# Binding the charged, aromatic helical face of a TrmB N-terminal domain

This site poses a mixed chemical problem. It is a helical surface where acidic side chains, lysines, aliphatic patches and an exposed tyrosine sit close together. Grease alone leaves charges unanswered, and polar groups alone leave the tyrosine and its neighbors uncovered. The binder is a nanobody, which meets the surface with its three CDR loops and part of its framework.

The target is the N-terminal domain of a TrmB-type transcription regulator from a Thermoplasmata archaeon. Every structure and outcome here is computed by a prediction model, and none has been checked at the bench.

Target sequence: MEEELCRDIIKKMLNLKDLDVVVYKNLLRLRRKVKVNDLSHIVGRDRSTVQRSLNRLVKAGLCRKEKRIMRNGGYYYIYSVKEAEEIRDIIEKCLEEWYTKIKTKLLEGEEFLS

Starting nanobody: EVQLVESGGGLVQAGGSLRLSCAASGSIASVYAAGWYRQAPGKQRVVVASIFRSGNTVYSNSVKGRFTISRDNAKNTVYLQMNSLKPEDTAVYYCWLDETPFHAYWGQGTQVTVSS

Computed backbone of the complex, before any changes:
């Protein structure tokens, strides 16, 4: 994973709001694909507030957004979470890349003292 | 205390291959990370490859695609397969093993010399 991409993903995750954690946990508990109206009812917040939360979660790479086309030609979106293992693997790989860079810096410090 | 013994260094022509081995005196199955760093004459030490408990590997850009780090659970050994060697790869290569993050054991190093 490129360092710039890793930094962008972590930065977006750190900019999530408290509501986003609530929305994410409910999506995780549901284990199915849902519309914003369904999730708004479950979370107890208005549709526009939940929609903004879902948009942040999608941009942070935690949720998927999928378009569904109705028989009449209209459409709607459904949302779901990525698997927890997938998210953990992404973060872990990012941290491992940073660990290796830090290790090189620590070795440089030891050289300075020798 | 874990002791690390490197082997497999030597003289090789550019384009050639070497396989470095790092034998640990104890189990490496649960260590957080292991890897290799190198130091060329007059140069700073740099980590060239890491392997983590997760199984993930990280390489420096200078060796990516040419070097492969691996481990053998049964032999408590970490390997560095070095292919397409260049004169710039000439260095002393050191194995390291972090039992917990940043709590390292080091080997004494093995010389790798790549001739033009």
């Amino acid at each position: 994973m490129e360092e710039e991409l890793c930094r962008d993903i972590i930065k977006k995750m750190l900019n999530l709001k408290d509501l986003d954690v609530v929305v994410y946990k409910n999506l995780l508990r549901l284990r199915r694909k849902v519309k914003v109206n369904d999730l708004s009812h479950i979370v107890g917040r208005d549709r526009s507030t939940v929609q903004r939360s879902l948009n942040r979660l999608v941009k942070a790479g935690l949720c998927r957004k999928e378009k569904r086309i109705m028989r009449n030609g209209g459409y709607y979106y459904i949302y779901s979470v990525k698997e927890a293992e997938e998210i953990r693997d992404i973060i872990e790989k990012c941290l491992e890349e940073w660990y290796t860079k830090i290790k090189t810096k620590l070795l440089e410090g030891e050289e300075f003292l020798s | 205390e874990v002791q690390l013994v490197e082997s497999g260094g030597g003289l090789v022509q550019a384009g050639g291959s070497l396989r470095l081995s790092c034998a640990a005196s104890g189990s490496i199955a649960s260590v957080y990370a292991a890897g290799w760093y190198r130091q060329a004459p007059g140069k700073q030490r740099v980590v060239v490859a890491s392997i983590f408990r997760s199984g993930n590997t990280v390489y420096s850009n200078s060796v990516k695609g040419r070097f492969t780090i691996s481990r053998d659970n049964a032999k408590n050994t970490v390997y560095l397969q070095m292919n397409s060697l260049k004169p710039e790869d000439t260095a002393v290569y050191y194995c390291w093993l972090d039992e917990t993050p940043f709590h390292a054991y080091w080997g004494q190093g093995t010389q790798v010399t790549v001739s033009s």

Numbering is sequential along each chain, not a standard antibody scheme. Each mutant is built on the incumbent, the best design so far, and compared with it.

In the starting model, binder residues Y32 and F52 lie against target Y99, and F102 covers Y99, I102 and L106. W96 rests on target K103, which also pairs with binder D98. S54 and N56 hydrogen-bond to target E96, while framework residues R45 and V47 cover the stretch from T100 to E111.

## The loops around Y99

The first mutant carries P101L, in CDR3. The swap appears to impair binding to the target in the model, by a plain margin, so the incumbent stays. P101 is only marginally in touch with target Y99 at the outset. The model can't place the leucine variant with confidence, so the contacts don't explain the loss.

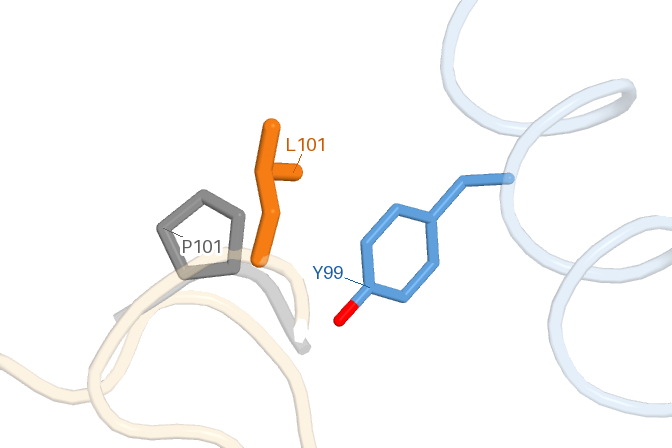
Close-up of P101L laid onto the earlier design's pose, with the old side chain in gray, the new one in orange and target Y99 in blue. The close-ups each come from a single predicted structure, whose polar contacts are dashed; the text goes by what most predictions agree on, which may be fewer bonds.

Next is F52L, in CDR2. What this swap does, basically, is reduce predicted binding, and by a lot; the incumbent is kept. F52 sits against target E96 and Y99, and with leucine there the model finds no reliable placement. Leucine is still greasy but has no aromatic ring, which is probably what this spot beside a tyrosine misses.

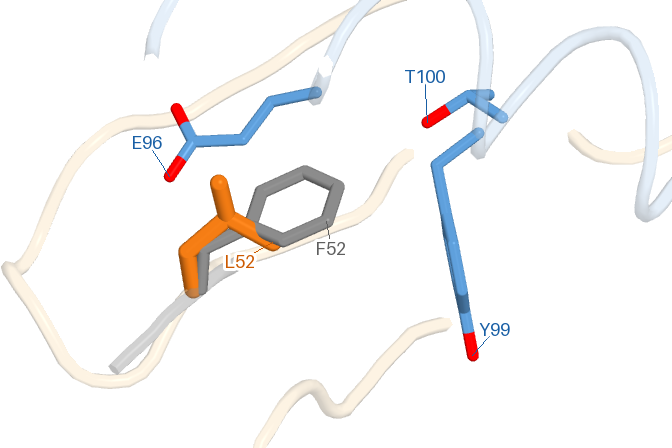
Close-up of F52L laid onto the earlier design's pose, with target E96, Y99 and T100.

The third mutant combines Y32I in CDR1, S50E in CDR2 and A104D in CDR3. The triple variant is predicted to bind the target far worse, and the incumbent is unchanged. Before the swaps, Y32 packs against target Y99, S50 hydrogen-bonds to target T100, and A104 sits at the margin of K103. None of the three replacements has a trustworthy modelled position. Losing the tyrosine ring may contribute, but the swaps come together and the blame can't be divided.

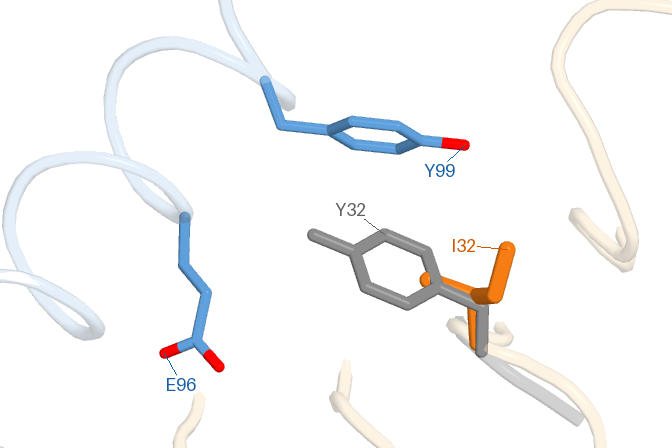
Close-up of Y32I laid onto the earlier design's pose, with target E96 and Y99.

## Loop edges

H103N changes a CDR3 residue that has no lasting contact with the target. The swap appears to have essentially no effect on binding in the prediction, and the incumbent stays. The asparagine makes no lasting contact either. Nearby, F102 loses its backbone hydrogen bond to target Y99 and its packing on Y99 and I102, while P101 now packs on Y99 and the backbone of T57 bonds to K93. Why these changes come out even is not clear from the contacts.

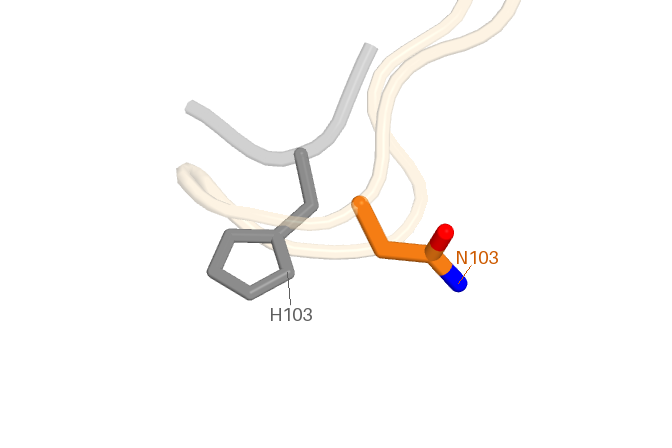
Close-up of H103N, with no target residue close enough to be drawn.

S54A, in CDR2, removes a hydroxyl that hydrogen-bonds to target E96. What it does, basically, is leave predicted binding about as it was, so the incumbent is retained. The alanine is merely near target R29. Elsewhere, Y32 picks up packing on V22 and K25, and P101 on D18; these gains may offset the missing hydrogen bond.

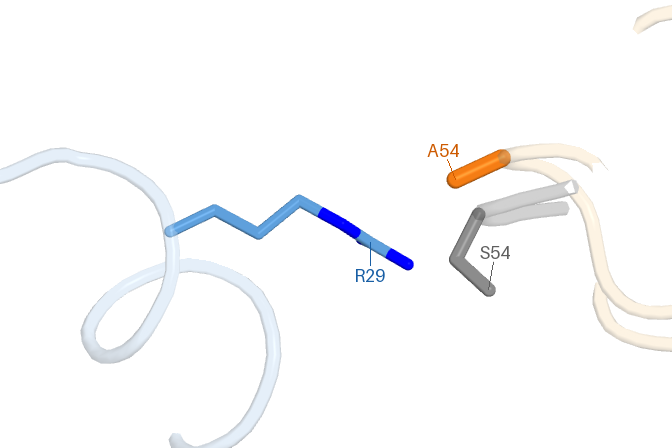
Close-up of S54A, the old binder laid onto the new pose, with target R29.

## The CDR3 base and its neighbors

W96Q replaces a CDR3 tryptophan that lies on target K103. The W96Q variant is expected to bind the target far worse, and the incumbent holds. Glutamine is polar and much less bulky, so it likely can't replace the broad aromatic surface over the lysine side chain. The model offers no dependable position for it.

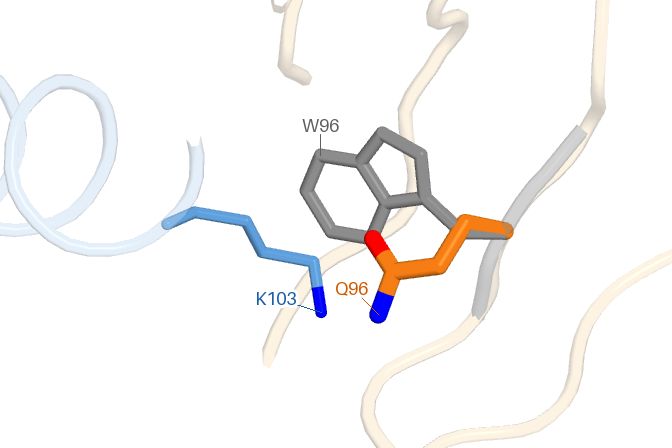
Close-up of W96Q laid onto the earlier design's pose, with target K103.

A33Y puts a large aromatic residue in CDR1 where a small alanine just reaches target Y99. The swap appears to impair computed binding, plainly though not drastically, and the incumbent stays. Again the new side chain has no confident placement. Crowding is a reasonable guess, since tyrosine needs far more room than alanine.

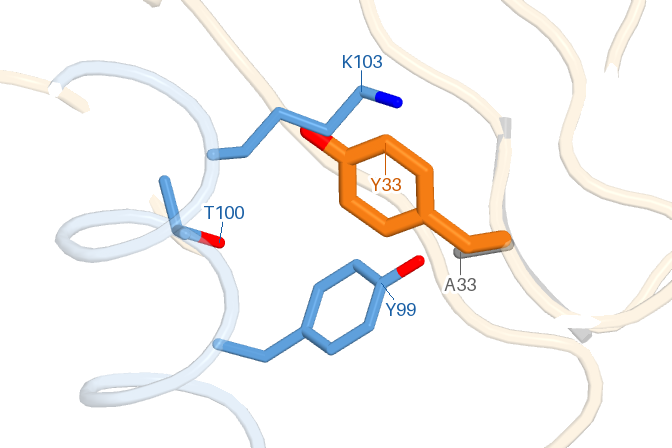
Close-up of A33Y laid onto the earlier design's pose, with target Y99, T100 and K103.

Another triple mutant joins Y32N in CDR1 with F52Y and N56E in CDR2. What this set does, basically, is reduce predicted binding severely; the incumbent is not replaced. Y32 and F52 both start against target Y99, F52 also touches E96, and N56 packs on and hydrogen-bonds to E96. The model can't settle any of the new side chains. N56E sets a negative charge near the negative E96, which probably hurts, but no single swap can be held responsible.

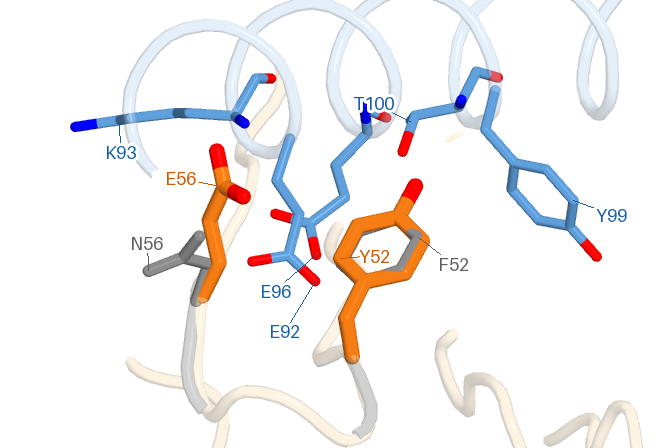
Close-up of F52Y and N56E laid onto the earlier design's pose, with target E92, K93, E96, Y99 and T100.

## The CDR3 tip

This mutant pairs R53S in CDR2 with T100E and P101M in CDR3. The triple variant is predicted to bind the target better, and it becomes the new incumbent. R53 and T100 have no lasting target contact beforehand, and P101 only grazes Y99. Afterwards E100 forms a salt bridge with target K25, and M101 packs on V21, K25 and Y99, while S53 comes just within reach of R29. Y32 also packs on K25, W96 hydrogen-bonds to Y99, and D98 packs on Y99. Some contacts go: V46 and the V47 backbone let go of T104, and the F102 backbone lets go of Y99. An acid facing a lysine is a sensible match, but the gain belongs to the set, not to any one swap.

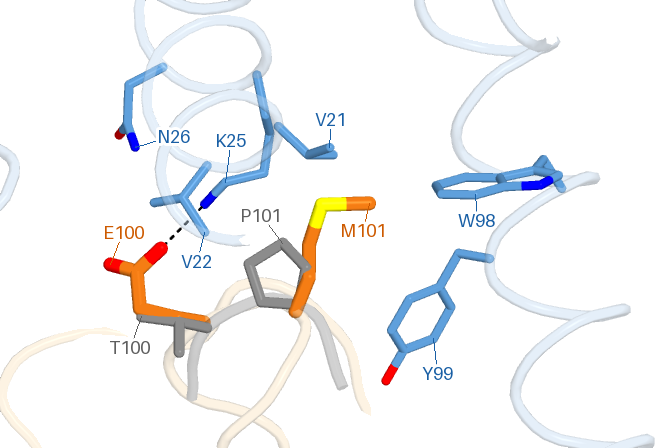
Close-up of P101M and T100E, the old binder laid onto the new pose, with target V21, V22, K25, N26, W98 and Y99.

M101P changes just one of those positions, returning it to proline in the new background. The swap appears to impair binding strongly in the prediction, so the incumbent keeps M101. Methionine's packing on V21, K25 and Y99 gives way to proline's packing on V22 alone. The whole pose shifts, and A33, W96 and D98 lose contacts with Y99. The longer, flexible methionine probably covers this mixed patch better. This isolates M101 as important here; R53S and T100E remain untested on their own.

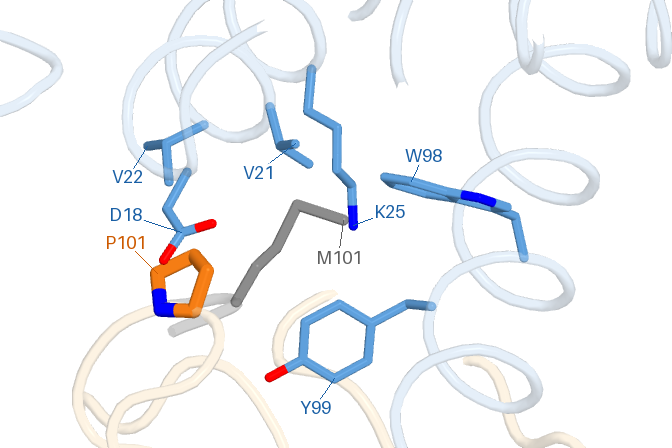
Close-up of M101P, with target D18, V21, V22, K25, W98 and Y99.

## CDR2 against the helix

S50F, F52P and S53T all fall in CDR2. What they do together, basically, is reduce predicted binding by a plain amount, and the incumbent stays. F50 trades a hydrogen bond to T100 for packing on Y99, T100, K103 and T104, and T53 packs on E96. P52, however, keeps E96 and loses Y99. The pose moves, and R45 gives up its packing on L107 and its salt bridge with E110. The added bulk at 50 evidently doesn't make up for the rest, though the share of each swap is unknown.

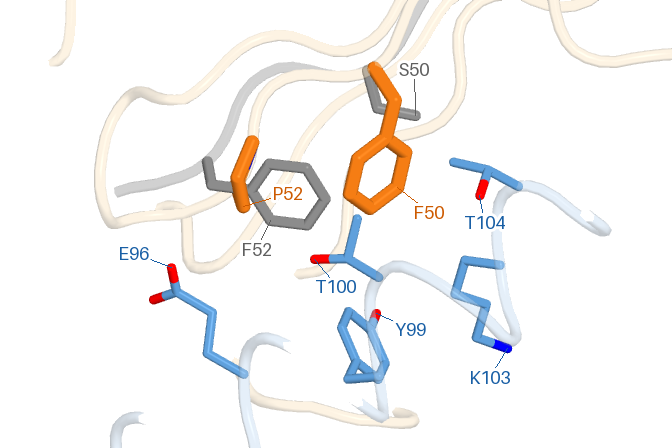
Close-up of S50F and F52P, the old binder laid onto the new pose, with target E96, Y99, T100, K103 and T104.

## The later part of CDR3

H103N returns, now on the incumbent with S53, E100 and M101. The H103N variant is predicted to bind the target better this time, and it becomes the incumbent. Neither histidine nor asparagine has a lasting target contact, and the one listed change is a loss, the salt bridge between R45 and target E110. The contacts don't account for the gain. The same swap made no real difference in the starting background, so its value seems to depend on context.

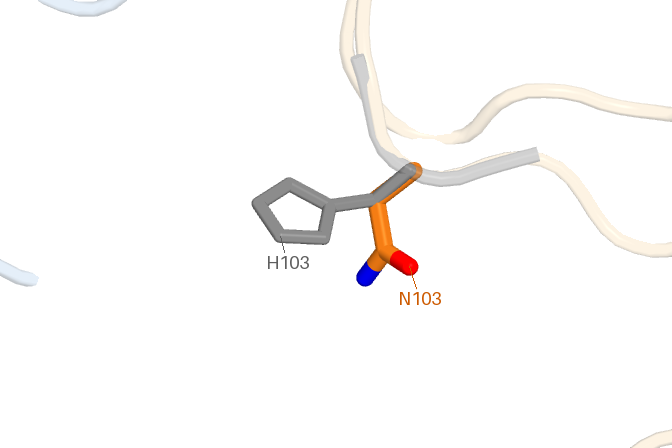
Close-up of H103N, with no target residue close enough to be drawn.

S50N goes back to CDR2, at the residue that bonds to target T100. The swap appears to have little or no effect on predicted binding, so the incumbent is kept. Asparagine is also polar and still hydrogen-bonds to T100, which fits the flat result. Around it, Q44 and R45 gain side-chain hydrogen bonds to the backbone of E108 and G109, while V58 loses its packing on E97 and T100. V47 exchanges K103 for L107.

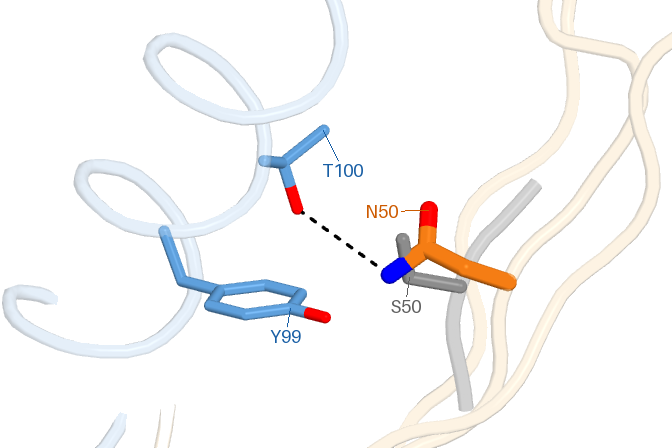
Close-up of S50N, with target Y99 and T100.

A104S adds a hydroxyl in CDR3 beside target K103. What it does, basically, is boost predicted binding, and it becomes the new incumbent. A104 is barely in contact with K103, whereas S104 hydrogen-bonds to it. F102 regains its packing and backbone hydrogen bond to Y99, and S50 packs on T100. A33 and W96 each drop a contact with Y99. The small polar group next to the lysine is a likely part of the gain.

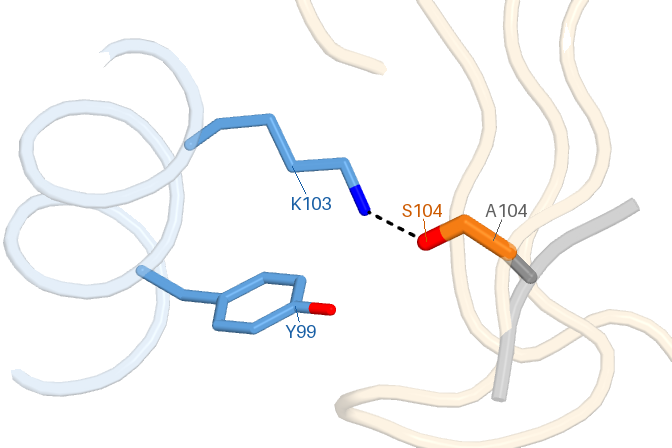
Close-up of A104S, with target Y99 and K103.

## F102 and D98

F102L alters the CDR3 phenylalanine that packs on target D18, V21, V22, Y99 and L106. The F102L variant is predicted to bind the target far worse, and the incumbent stays. The leucine has no lasting target contact, and the backbone hydrogen bond to Y99 goes too. R45 loses its salt bridge with E111, and E100 its packing on V22; new contacts from A33, Q44 and V47 don't compensate. The smaller, non-aromatic side chain probably can't span this pocket of contacts.

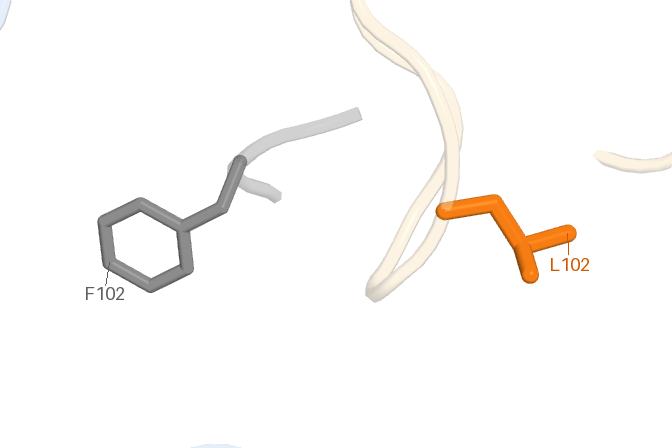
Close-up of F102L, the old binder laid onto the new pose, with no target residue close enough to be drawn.

The last mutant combines F52I and S53A in CDR2 with D98F in CDR3. Together the swaps appear to impair predicted binding badly, and the incumbent stands. Beforehand, F52 packs on E96 and Y99, S53 hydrogen-bonds to R29, and D98 bonds to Y99 and forms a salt bridge with K103. No new side chain is placed with confidence. D98F removes the negative charge that answers K103, a plausible cost, but the three swaps can't be separated.

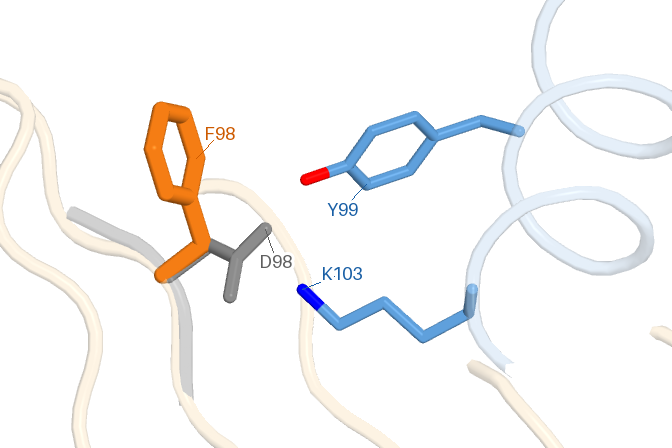
Close-up of D98F laid onto the earlier design's pose, with target Y99 and K103.

## The best design

The best design carries R53S, T100E, P101M, H103N and A104S, and is predicted to bind far better than the start.

Best nanobody: EVQLVESGGGLVQAGGSLRLSCAASGSIASVYAAGWYRQAPGKQRVVVASIFSSGNTVYSNSVKGRFTISRDNAKNTVYLQMNSLKPEDTAVYYCWLDEEMFNSYWGQGTQVTVSS

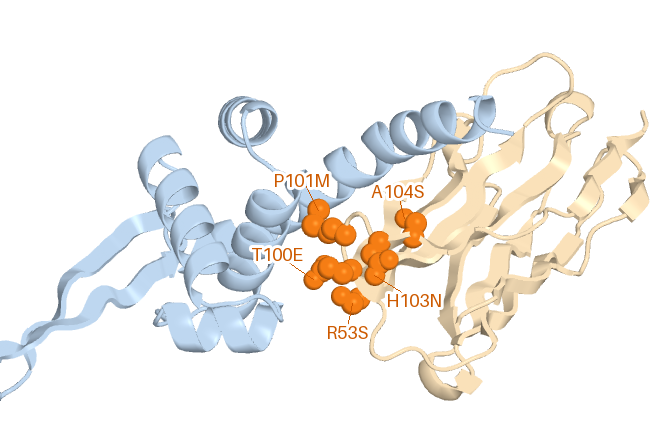
The whole complex, with the target in pale blue, the binder in pale orange and the side chains that differ from the start as orange spheres.

## What this target wants from a binder

The predictions favor aromatic side chains around target Y99 and K103. F52, W96 and F102 each lose heavily when swapped singly for a smaller, non-aromatic residue. Y32 probably belongs with them, but it changes only alongside other swaps. Position 33 is better left small than filled with tyrosine.

At the CDR3 tip, M101 suits the patch of V21, V22, K25, L95 and Y99; going back to proline is costly, and leucine did poorly in the starting background. Acidic E100 opposite K25 and D98 opposite K103 make chemical sense, though neither has been tested alone. S104 gives K103 a small polar partner. N103 helps only in the improved background, for reasons the contacts don't show.

In CDR2, position 50 wants a small polar residue that can reach T100; serine and asparagine serve about equally. S54 appears dispensable, at least in the starting design. N56 meets E96 without adding negative charge, and an acid there looks risky, though that evidence comes from a combined mutant. Above all, the predictions advise against trading the central aromatics for small or polar side chains.